Reading mutations in a minibinder for a Listeria grayi PTS EIIA domain

The target is a PTS EIIA type-2 domain-containing protein from Listeria grayi.

Target sequence: MENKKWLKAYFNQPLQTKKEMYEFIANYGENDQLSHENINRALRERELASNLQIAPHVVLPHFESLALTESSVLIIHLQEEISCWDQTAADIKLVIAILLKTNESLEIKKRNRVIYQKLSR

Starting binder sequence: DPEEILLDFLRRLIEFNYKPIEDFARNQTKERKKSLGEDDPDAAVEVEIDEDDYEDFADLFETLLDIFALMFSDDPDEEYEELEEELEEE

Modelled complex:
């Protein structure tokens, strides 16, 4: 049986601000090659580049780094909504964090064919 | 515009699955607290995904990872065109 260790779920989390959320993600992703501060910087840089709120109540903080041990998806469900995430996002209840290791793409790129088939119809 | 198409697909995927994810989170919080004998409603819980119980959600989040890998690729337009060429071979 395949073990899906790249997917972690955290329910009923008492995180109340974007800053606390980024600290949570950084604590998960840090290692000897990738510091807590570097992750926070990467998250902030990506939020400046694109809108993180993908749906009502949902934001997708994300970053890519060669220094990550492996790619991960964190499903973070909050105890209470973050009323003001930032100037563009509010009332956040579900955070889906994507930590993407640079060049960890072989199986992922092969599976993209399914996505393109759906998009091309 | 391939990036807009991917973002549109991602948005629809999340919107379709939001309620099932909320229901799952609520049930897992309840079951985990019961298992631990925890009465504190504020207790945080971590759940490791079990393939047997989570197969539909695993596919969802694997798809999310694939979309983001494509968006971060060095040349997403090139990969998109390559896939289109393969799909047109019939």
């Amino acid at each position: 049986m395949e073990n899906k260790k790249w997917l972690k779920a955290y329910f009923n989390q008492p995180l109340q601000t974007k800053k606390e959320m980024y600290e949570f993600i950084a604590n998960y992703g840090e290692n000897d090659q990738l510091s807590h501060e570097n992750i926070n910087r990467a998250l902030r840089e990506r939020e400046l580049a694109s809108n993180l709120q993908i749906a009502p109540h949902v934001v997708l903080p994300h970053f890519e780094s060669l220094a990550l041990t492996e790619s991960s998806v964190l499903i973070i469900h909050l105890q209470e909504e973050i009323s003001c995430w930032d100037q563009t996002a509010a009332d956040i209840k579900l955070v889906i964090a994507i930590l993407l290791k640079t060049n960890e793409s072989l199986e992922i790129k092969k599976r993209n064919r399914v996505i393109y088939q759906k998009l091309s119809r | 515009d391939p990036e807009e198409i991917l973002l549109d697909f991602l948005r629809r995927l999340i919107e379709f699955n939001y309620k099932p994810i909320e229901d799952f989170a609520r049930n897992q919080t309840k079951e985990r607290k019961k298992s631990l004998g925890e009465d504190d409603p504020d207790a945080a819980v971590e759940v490791e995904i079990d393939e047997d119980d989570y197969e539909d959600f695993a596919d969802l989040f694997e798809t999310l990872l694939d979309i983001f890998a494509l968006m971060f690729s060095d040349d997403p337009d090139e990969e998109y065109e390559e896939l289109e060429e393969e799909l047109e071979e019939e």

All structures and binding outcomes here are computed predictions, and none has been checked by experiment.

1. Problem: The starting binder is the first baseline, the design to beat. How does F68L, a mutation in its second helix, compare? Solution: It underperforms in silico. The binder's Phe68 rests against the target's Leu60, His62 and Ile98, whereas the leucine candidate cannot be placed reliably on the target. Leucine is hydrophobic too, so the broad, flat ring probably supplies a fit that a smaller branched group lacks.

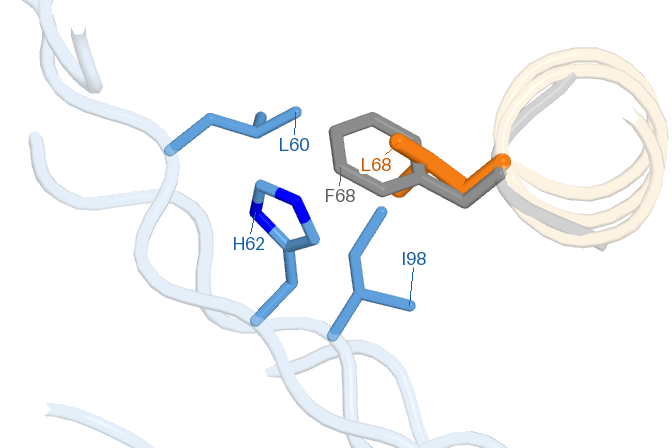
F68L beside the target's Leu60, His62 and Ile98, with the old side chain gray, the new one orange and target residues blue. Each close-up shows one of several predicted models, with close polar atoms joined by dashes; the text follows the consensus of the predictions, so the two can differ.

2. Problem: What does F61L, earlier in the same helix, do? Solution: Predicted affinity decreases sharply. The binder's Phe61 sits among the target's Trp6, Leu7, Val73, Ile75 and Ile96, and with leucine the binding arrangement becomes uncertain. A smaller side chain likely leaves this hydrophobic pocket underfilled.

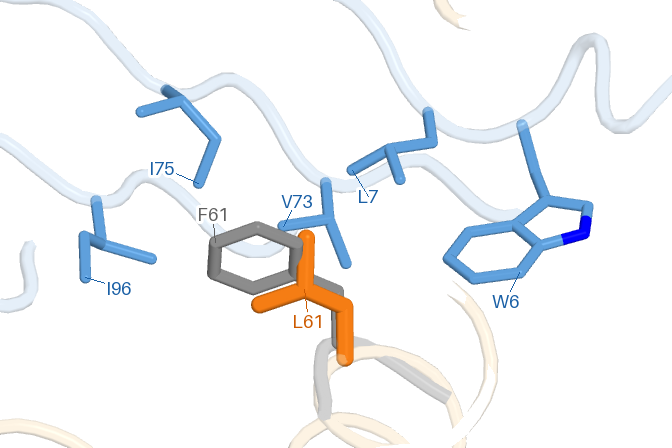
F61L with the target's Trp6, Leu7, Val73, Ile75 and Ile96.

3. Problem: E62D shortens an acidic side chain in the second helix. What follows? Solution: Predicted affinity is essentially unchanged, and the baseline stays. Like the glutamate, Asp62 touches the target's Trp6 and forms a salt bridge with its Arg111, and it adds a bridge to its Lys4. Elsewhere, binder Glu22 loses packing against target His77, and binder Glu86 loses its bridge to target Arg113. Gains and losses may cancel.

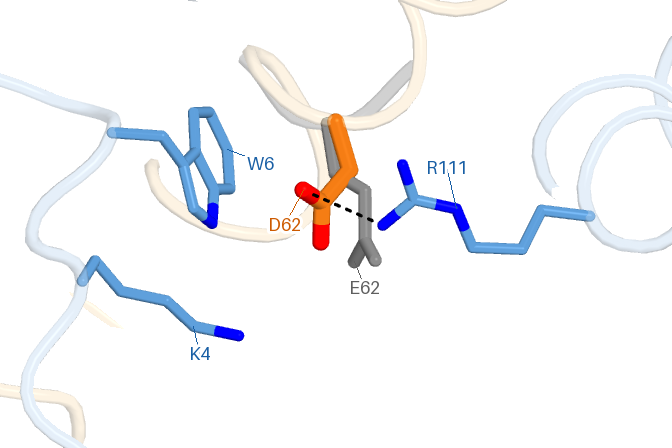
E62D with the target's Lys4, Trp6 and Arg111.

4. Problem: How does E15L, in the first helix, fare? Solution: The candidate underperforms in silico. The binder's Glu15 only grazes the target's Ala55 and Pro56, yet the leucine version yields no dependable complex. Such faint contacts do not explain the loss.

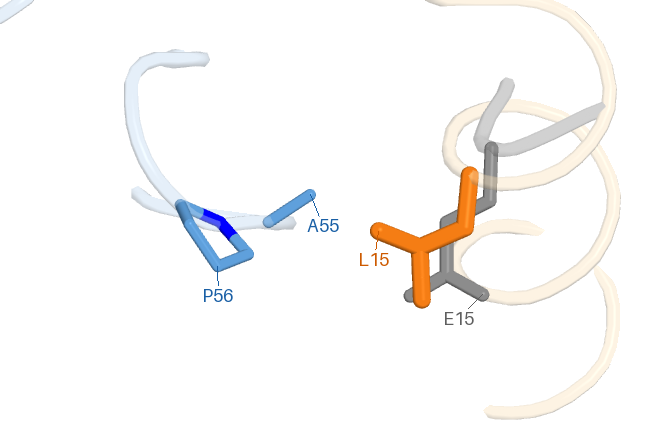
E15L with the target's Ala55 and Pro56.

5. Problem: What happens when R11L removes a positive charge from the first helix? Solution: Predicted affinity decreases. The binder's Arg11 lies against the target's Ile54, and no trustworthy arrangement emerges with leucine. Arginine may suit this spot because its long stem can cover a hydrophobic neighbor while its tip remains available to water or polar partners.

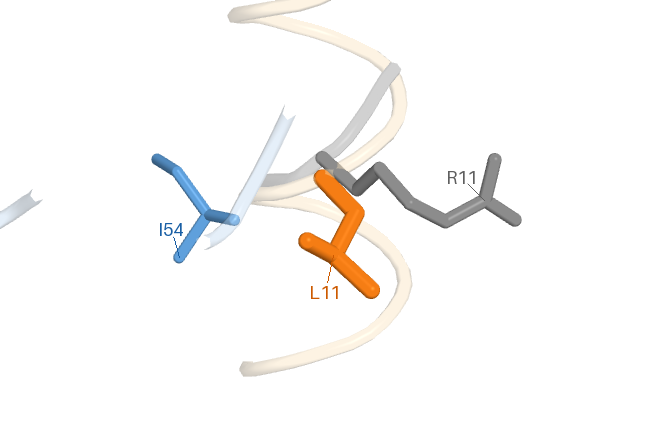
R11L with the target's Ile54.

6. Problem: How does E22R/F68L, spanning the first two helices, compare? Solution: It underperforms by a wide margin in silico. In the baseline, binder Glu22 hydrogen-bonds to target His77, and binder Phe68 covers target Leu60, His62 and Ile98. The candidate's placement is unreliable. The drop exceeds that of F68L alone, suggesting that the charge reversal adds harm, perhaps by removing the histidine's partner.

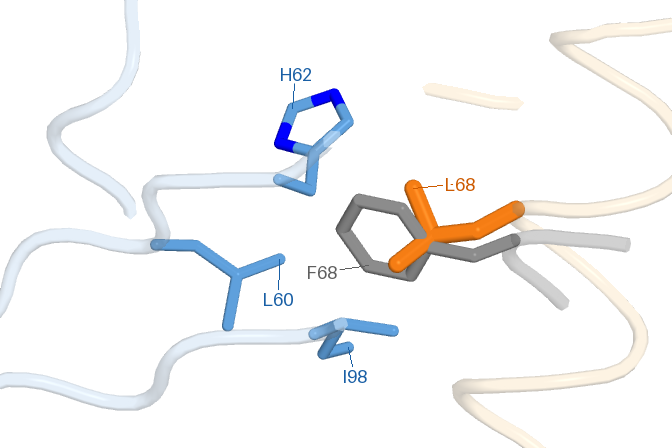
F68L, from the paired mutations, with the target's Leu60, His62 and Ile98.

7. Problem: Y18Q exchanges a ring in the first helix for an amide. What is the effect? Solution: Predicted affinity falls. The binder's Tyr18 leans on the target's His57, Val58 and Leu94, while the glutamine candidate has no well-defined position. A flexible polar side chain is probably a poor cover for this largely nonpolar patch.

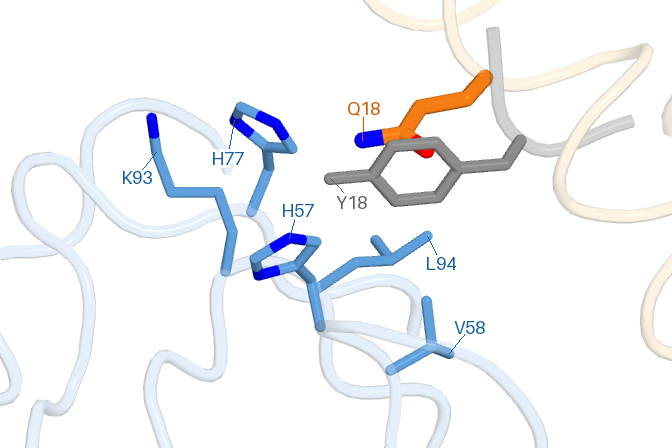
Y18Q with the target's His57, Val58, His77, Lys93 and Leu94.

8. Problem: What comes of E86G, in the third helix? Solution: It outperforms in silico and becomes the baseline. The binder's Glu86 forms a salt bridge with the target's Arg113, but glycine makes no lasting contact, and binder Leu87 also leaves target Gln117. Lost contacts do not explain the gain, though they suggest that this end of the helix is dispensable for predicted binding.

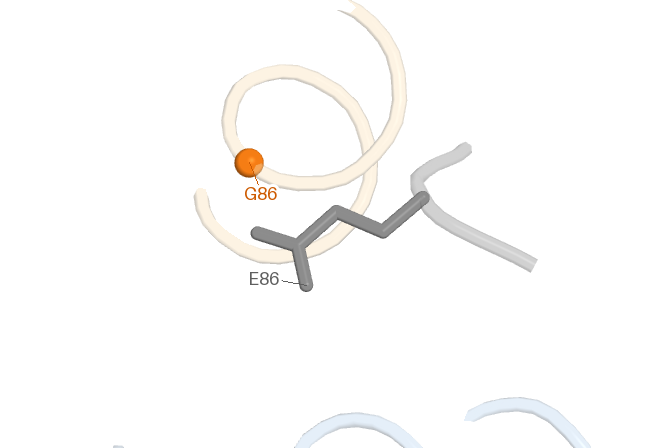
E86G, with the old binder laid onto the new pose and no target residue near enough to draw.

9. Problem: How does L6W/R11M/F68M/L87F, touching all three helices, fare? Solution: Predicted affinity drops steeply. Beforehand, binder Leu6 brushes target Leu119, binder Arg11 meets target Ile54, binder Phe68 occupies its patch around target Leu60, and binder Leu87 has no steady partner. Afterward, the complex is too uncertain to read. Positions 11 and 68 have already proved sensitive, but no single mutation can be blamed.

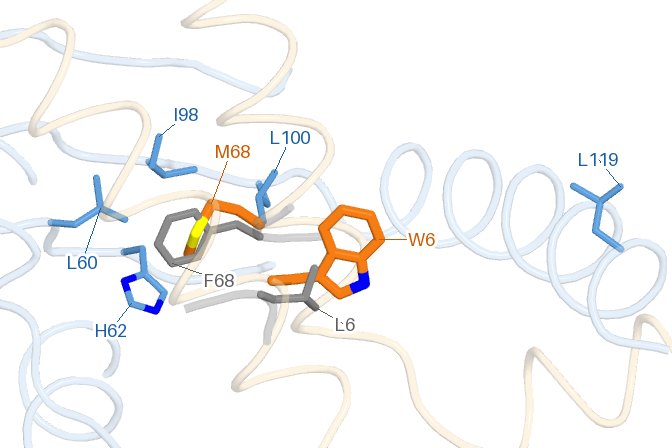
F68M and L6W with the target's Leu60, His62, Ile98, Leu100 and Leu119.

10. Problem: L10V/V47M alters the first helix and the binder's strand. What results? Solution: Predicted affinity increases, and both mutations enter the baseline. Binder Val10 touches target Ile54 as leucine does. Binder Met47 keeps the valine's backbone hydrogen bonding with target Ala9 and its contact with target Phe11. A subtly better hydrophobic fit is possible, but the unchanged partners neither explain the gain nor show which mutation delivers it.

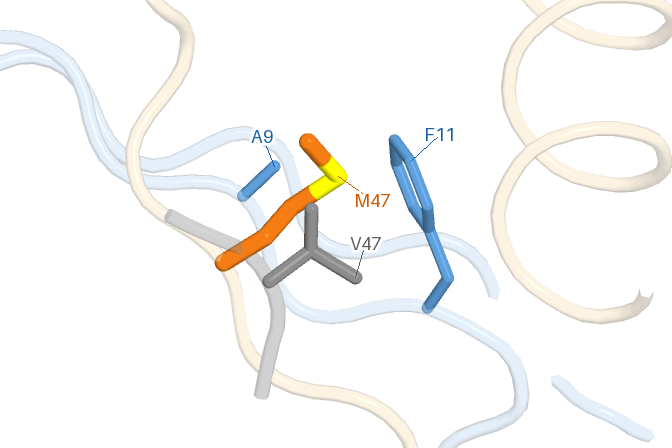
V47M with the target's Ala9 and Phe11.

11. Problem: How does A25T/A44K/E51N/Y80V, spread over two helices and two loops, compare? Solution: It underperforms badly in silico. Binder Thr25 keeps the alanine's contact with target Phe11 but loses target His77. Binder Lys44 loses the alanine's faint contacts, binder Asn51 gives up a salt bridge to target Lys4, and position 80 stays unengaged. Around target Phe11, binder Phe24 and Gln28 give way to Arg26 and Thr29, while binder Arg11 gains a hydrogen bond to the backbone of target Ile54. Threonine's bulk may displace the first helix, although its role is not isolated.

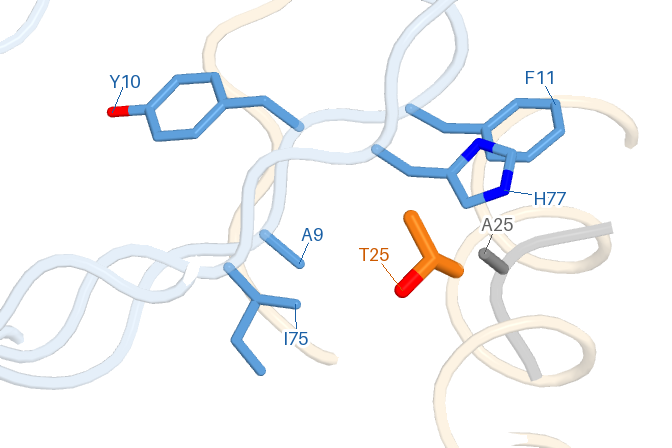
A25T with the target's Ala9, Tyr10, Phe11, Ile75 and His77.

12. Problem: What does F72D/E79W, in the second and third helices, do? Solution: The candidate performs about as well as the baseline in silico and is not kept. Binder Phe72 touches target Arg46, His62, Phe63, Glu64 and Leu100. Aspartate retains only the last two and brings like charge near Glu64. Binder Trp79 loses the glutamate's slight contact with target Lys109. New contacts, from binder Phe9 to target Lys118 and binder Glu82 to target Asn112, may compensate.

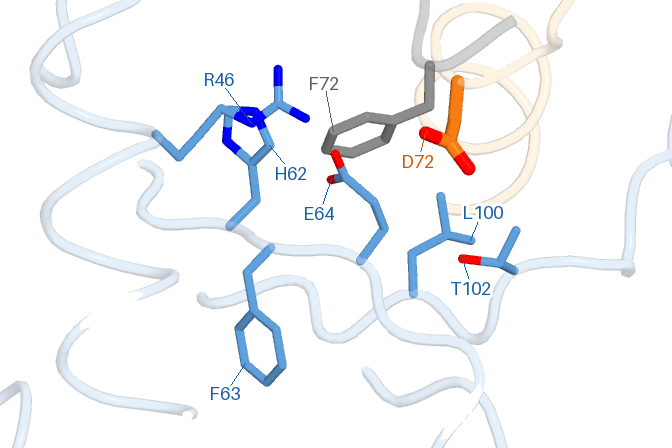
F72D with the target's Arg46, His62, Phe63, Glu64, Leu100 and Thr102.

13. Problem: E48D shortens an acidic side chain on the strand. How does it fare? Solution: It outperforms in silico and takes over as the baseline. Binder Asp48 preserves the salt bridge with target Lys8 and also touches target Lys5. Next door, binder Ile49 gains backbone hydrogen bonding with target Leu7, while a bond to target Gln79 passes from binder Asp42 to Pro41. The shorter acid may let the two backbones pair further along.

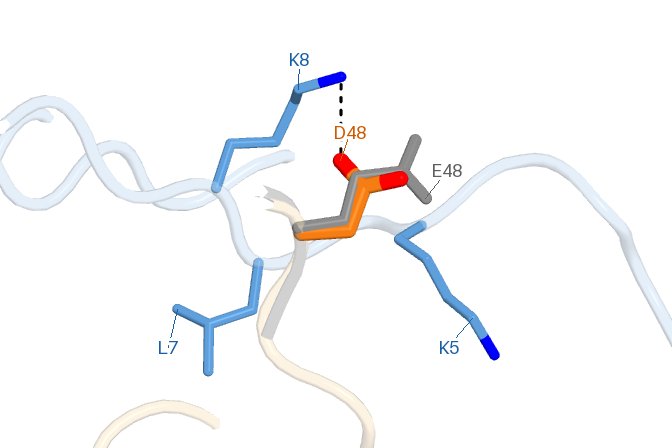
E48D with the target's Lys5, Leu7 and Lys8.

14. Problem: What is the outcome of A44Q/I49V/E62A/A69K, which changes both ends of the strand and the second helix? Solution: Predicted affinity rises, and all four mutations are carried forward. Binder Lys69 keeps the alanine's contact with target Leu100 and adds a salt bridge to target Glu104. Binder Gln44 rests on target Pro14, where alanine only skims the preceding residues. Binder Val49 stays paired with target Leu7 but releases target Ala9, and binder Ala62 still touches target Trp6. Hydrogen bonds to target Gln13 and Gln79 disappear. The new charge pair is a plausible contributor, but the credit belongs to the set.

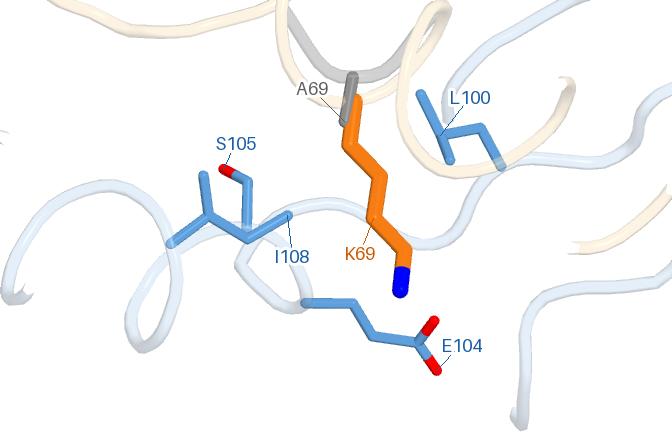
A69K with the target's Leu100, Glu104, Ser105 and Ile108.

15. Problem: How does L7F/D42Q/F61W/E78W, affecting every helix and a loop, compare? Solution: Predicted affinity decreases greatly. In the baseline, binder Leu7 and Asp42 meet the target only lightly and binder Glu78 has no steady partner, whereas binder Phe61 fills the pocket beside target Trp6. The candidate cannot be positioned with confidence. Tryptophan may overfill the pocket that leucine seems to underfill, though the other mutations could also be responsible.

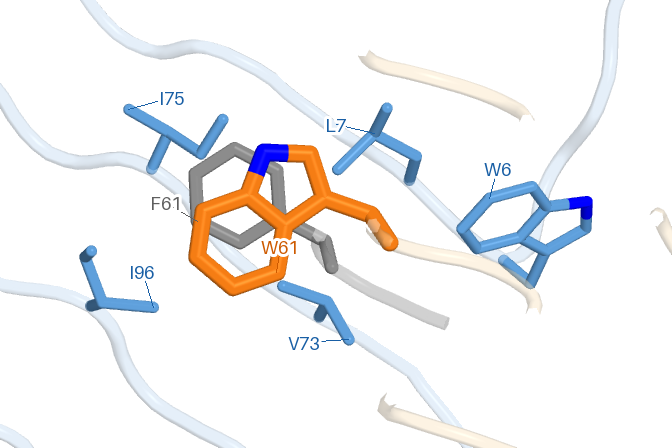
F61W with the target's Trp6, Leu7, Val73, Ile75 and Ile96.

16. Problem: What does Y80L do in the third helix? Solution: Predicted affinity holds steady, so the baseline is retained. Neither tyrosine nor leucine at this binder position keeps a stable contact with the target, which probably explains why the exchange matters so little.

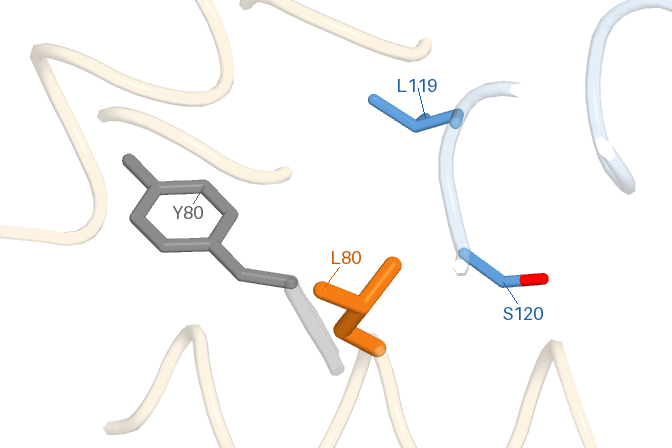
Y80L with the target's Leu119 and Ser120.

17. Problem: I14V/F68A trims a side chain in each of the first two helices. What follows? Solution: The candidate underperforms heavily in silico. Binder Val14 keeps the isoleucine's contacts with target Ile54 and Val58 and adds target Ile96. Binder Ala68 reaches only target Ile98, abandoning Leu60 and His62. Losing the ring is the likelier cause, consistent with F68L, although I14V is not tested alone.

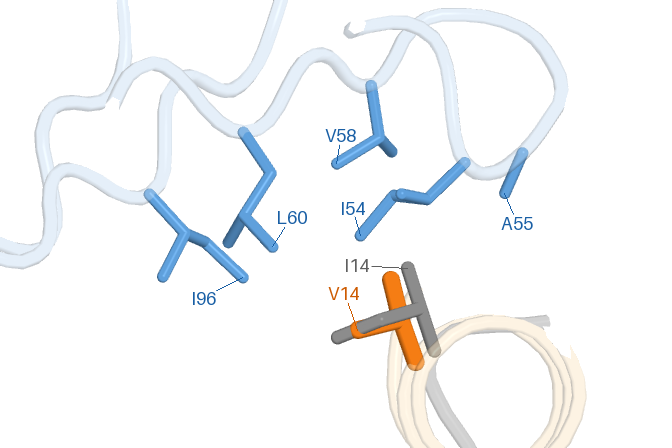
I14V with the target's Ile54, Ala55, Val58, Leu60 and Ile96.

18. Problem: How does L7R, early in the first helix, fare? Solution: Predicted affinity goes down. The binder's Leu7 scarcely reaches the target's Ile54, while arginine lies against it and hydrogen-bonds to the backbone of target Asn51 and Gln53. These gains do not explain the decline. The cost of immobilizing arginine and stripping away its water may outweigh them.

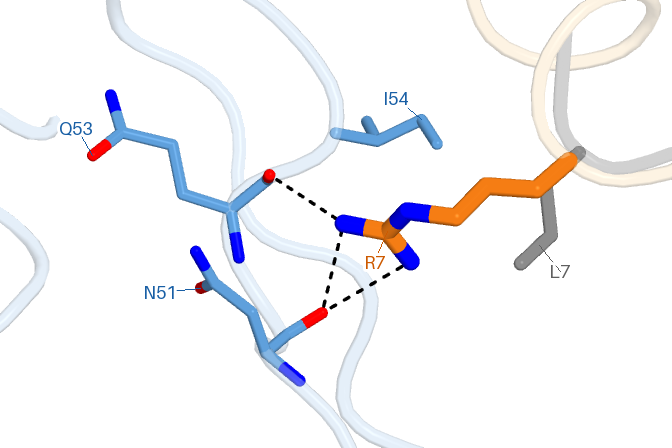
L7R with the target's Asn51, Gln53 and Ile54.

19. Problem: What happens when A58V enlarges a side chain in the second helix? Solution: The candidate is on a par with the baseline in silico and is not adopted. Like alanine, binder Val58 only brushes the target's Trp6 and Leu7. Binder Lys69 loses its salt bridge with target Glu104, which cautions against crediting that bridge alone for the earlier gain.

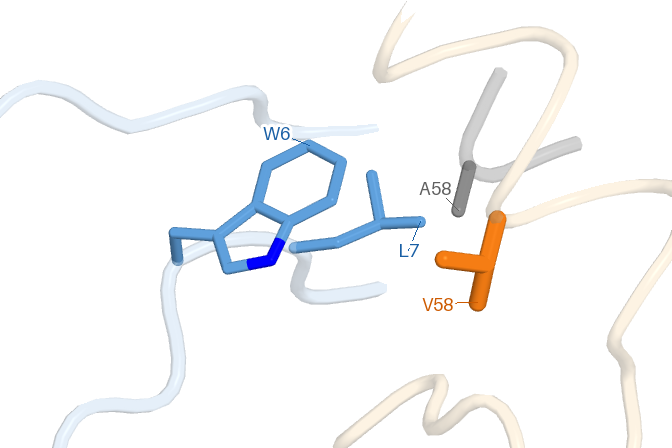
A58V with the target's Trp6 and Leu7.

The best design overall is candidate 14, which carries L10V/A44Q/V47M/E48D/I49V/E62A/A69K/E86G. It far outperforms the starting binder in silico, and its interface is predicted with confidence.

Final binder sequence: DPEEILLDFVRRLIEFNYKPIEDFARNQTKERKKSLGEDDPDAQVEMDVDEDDYEDFADLFATLLDIFKLMFSDDPDEEYEELEEGLEEE

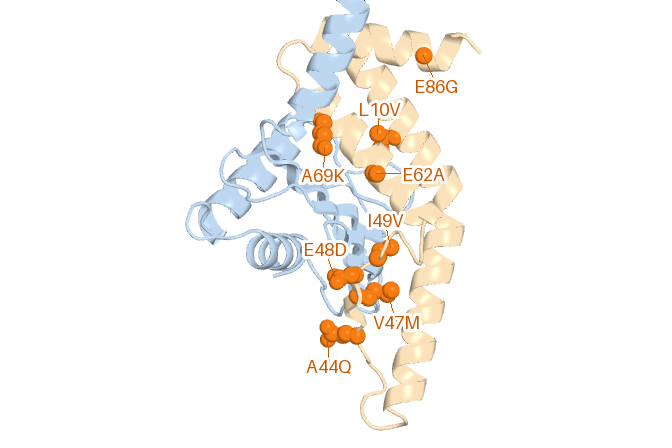
The final complex, with the target pale blue, the binder pale orange and side chains that differ from the start shown as orange spheres.

The predictions favor a binder that covers this target's hydrophobic surface with well-fitted rings. On the binder, that means Phe61 in the pocket of target Trp6, Leu7, Val73, Ile75 and Ile96; Phe68 against target Leu60, His62 and Ile98; and Tyr18 over target His57, Val58 and Leu94. The first helix supports these with aliphatic residues at 10 and 14 and Arg11 beside target Ile54, plus Glu22 and a small Ala25 at target His77.

They also favor a binder strand, around positions 45 to 49, that pairs backbone to backbone with target Leu7, Ala9 and Phe11. A hydrophobic residue at 47 and a short acid at 48, facing target Lys8, suit it. Lysine at binder position 69 complements target Glu104, although its separate value is unproven. Binder positions 58, 62 and 80 tolerate the substitutions tried, and the third helix needs no steady target contact.

The changes to avoid, according to the predictions, are shrinking or replacing the rings at binder positions 18, 61 and 68, putting leucine at 11 or 15, putting arginine at 7, and probably reversing the charge at 22. Preserving the aromatic fit and the strand pairing appears to matter more than accumulating polar contacts.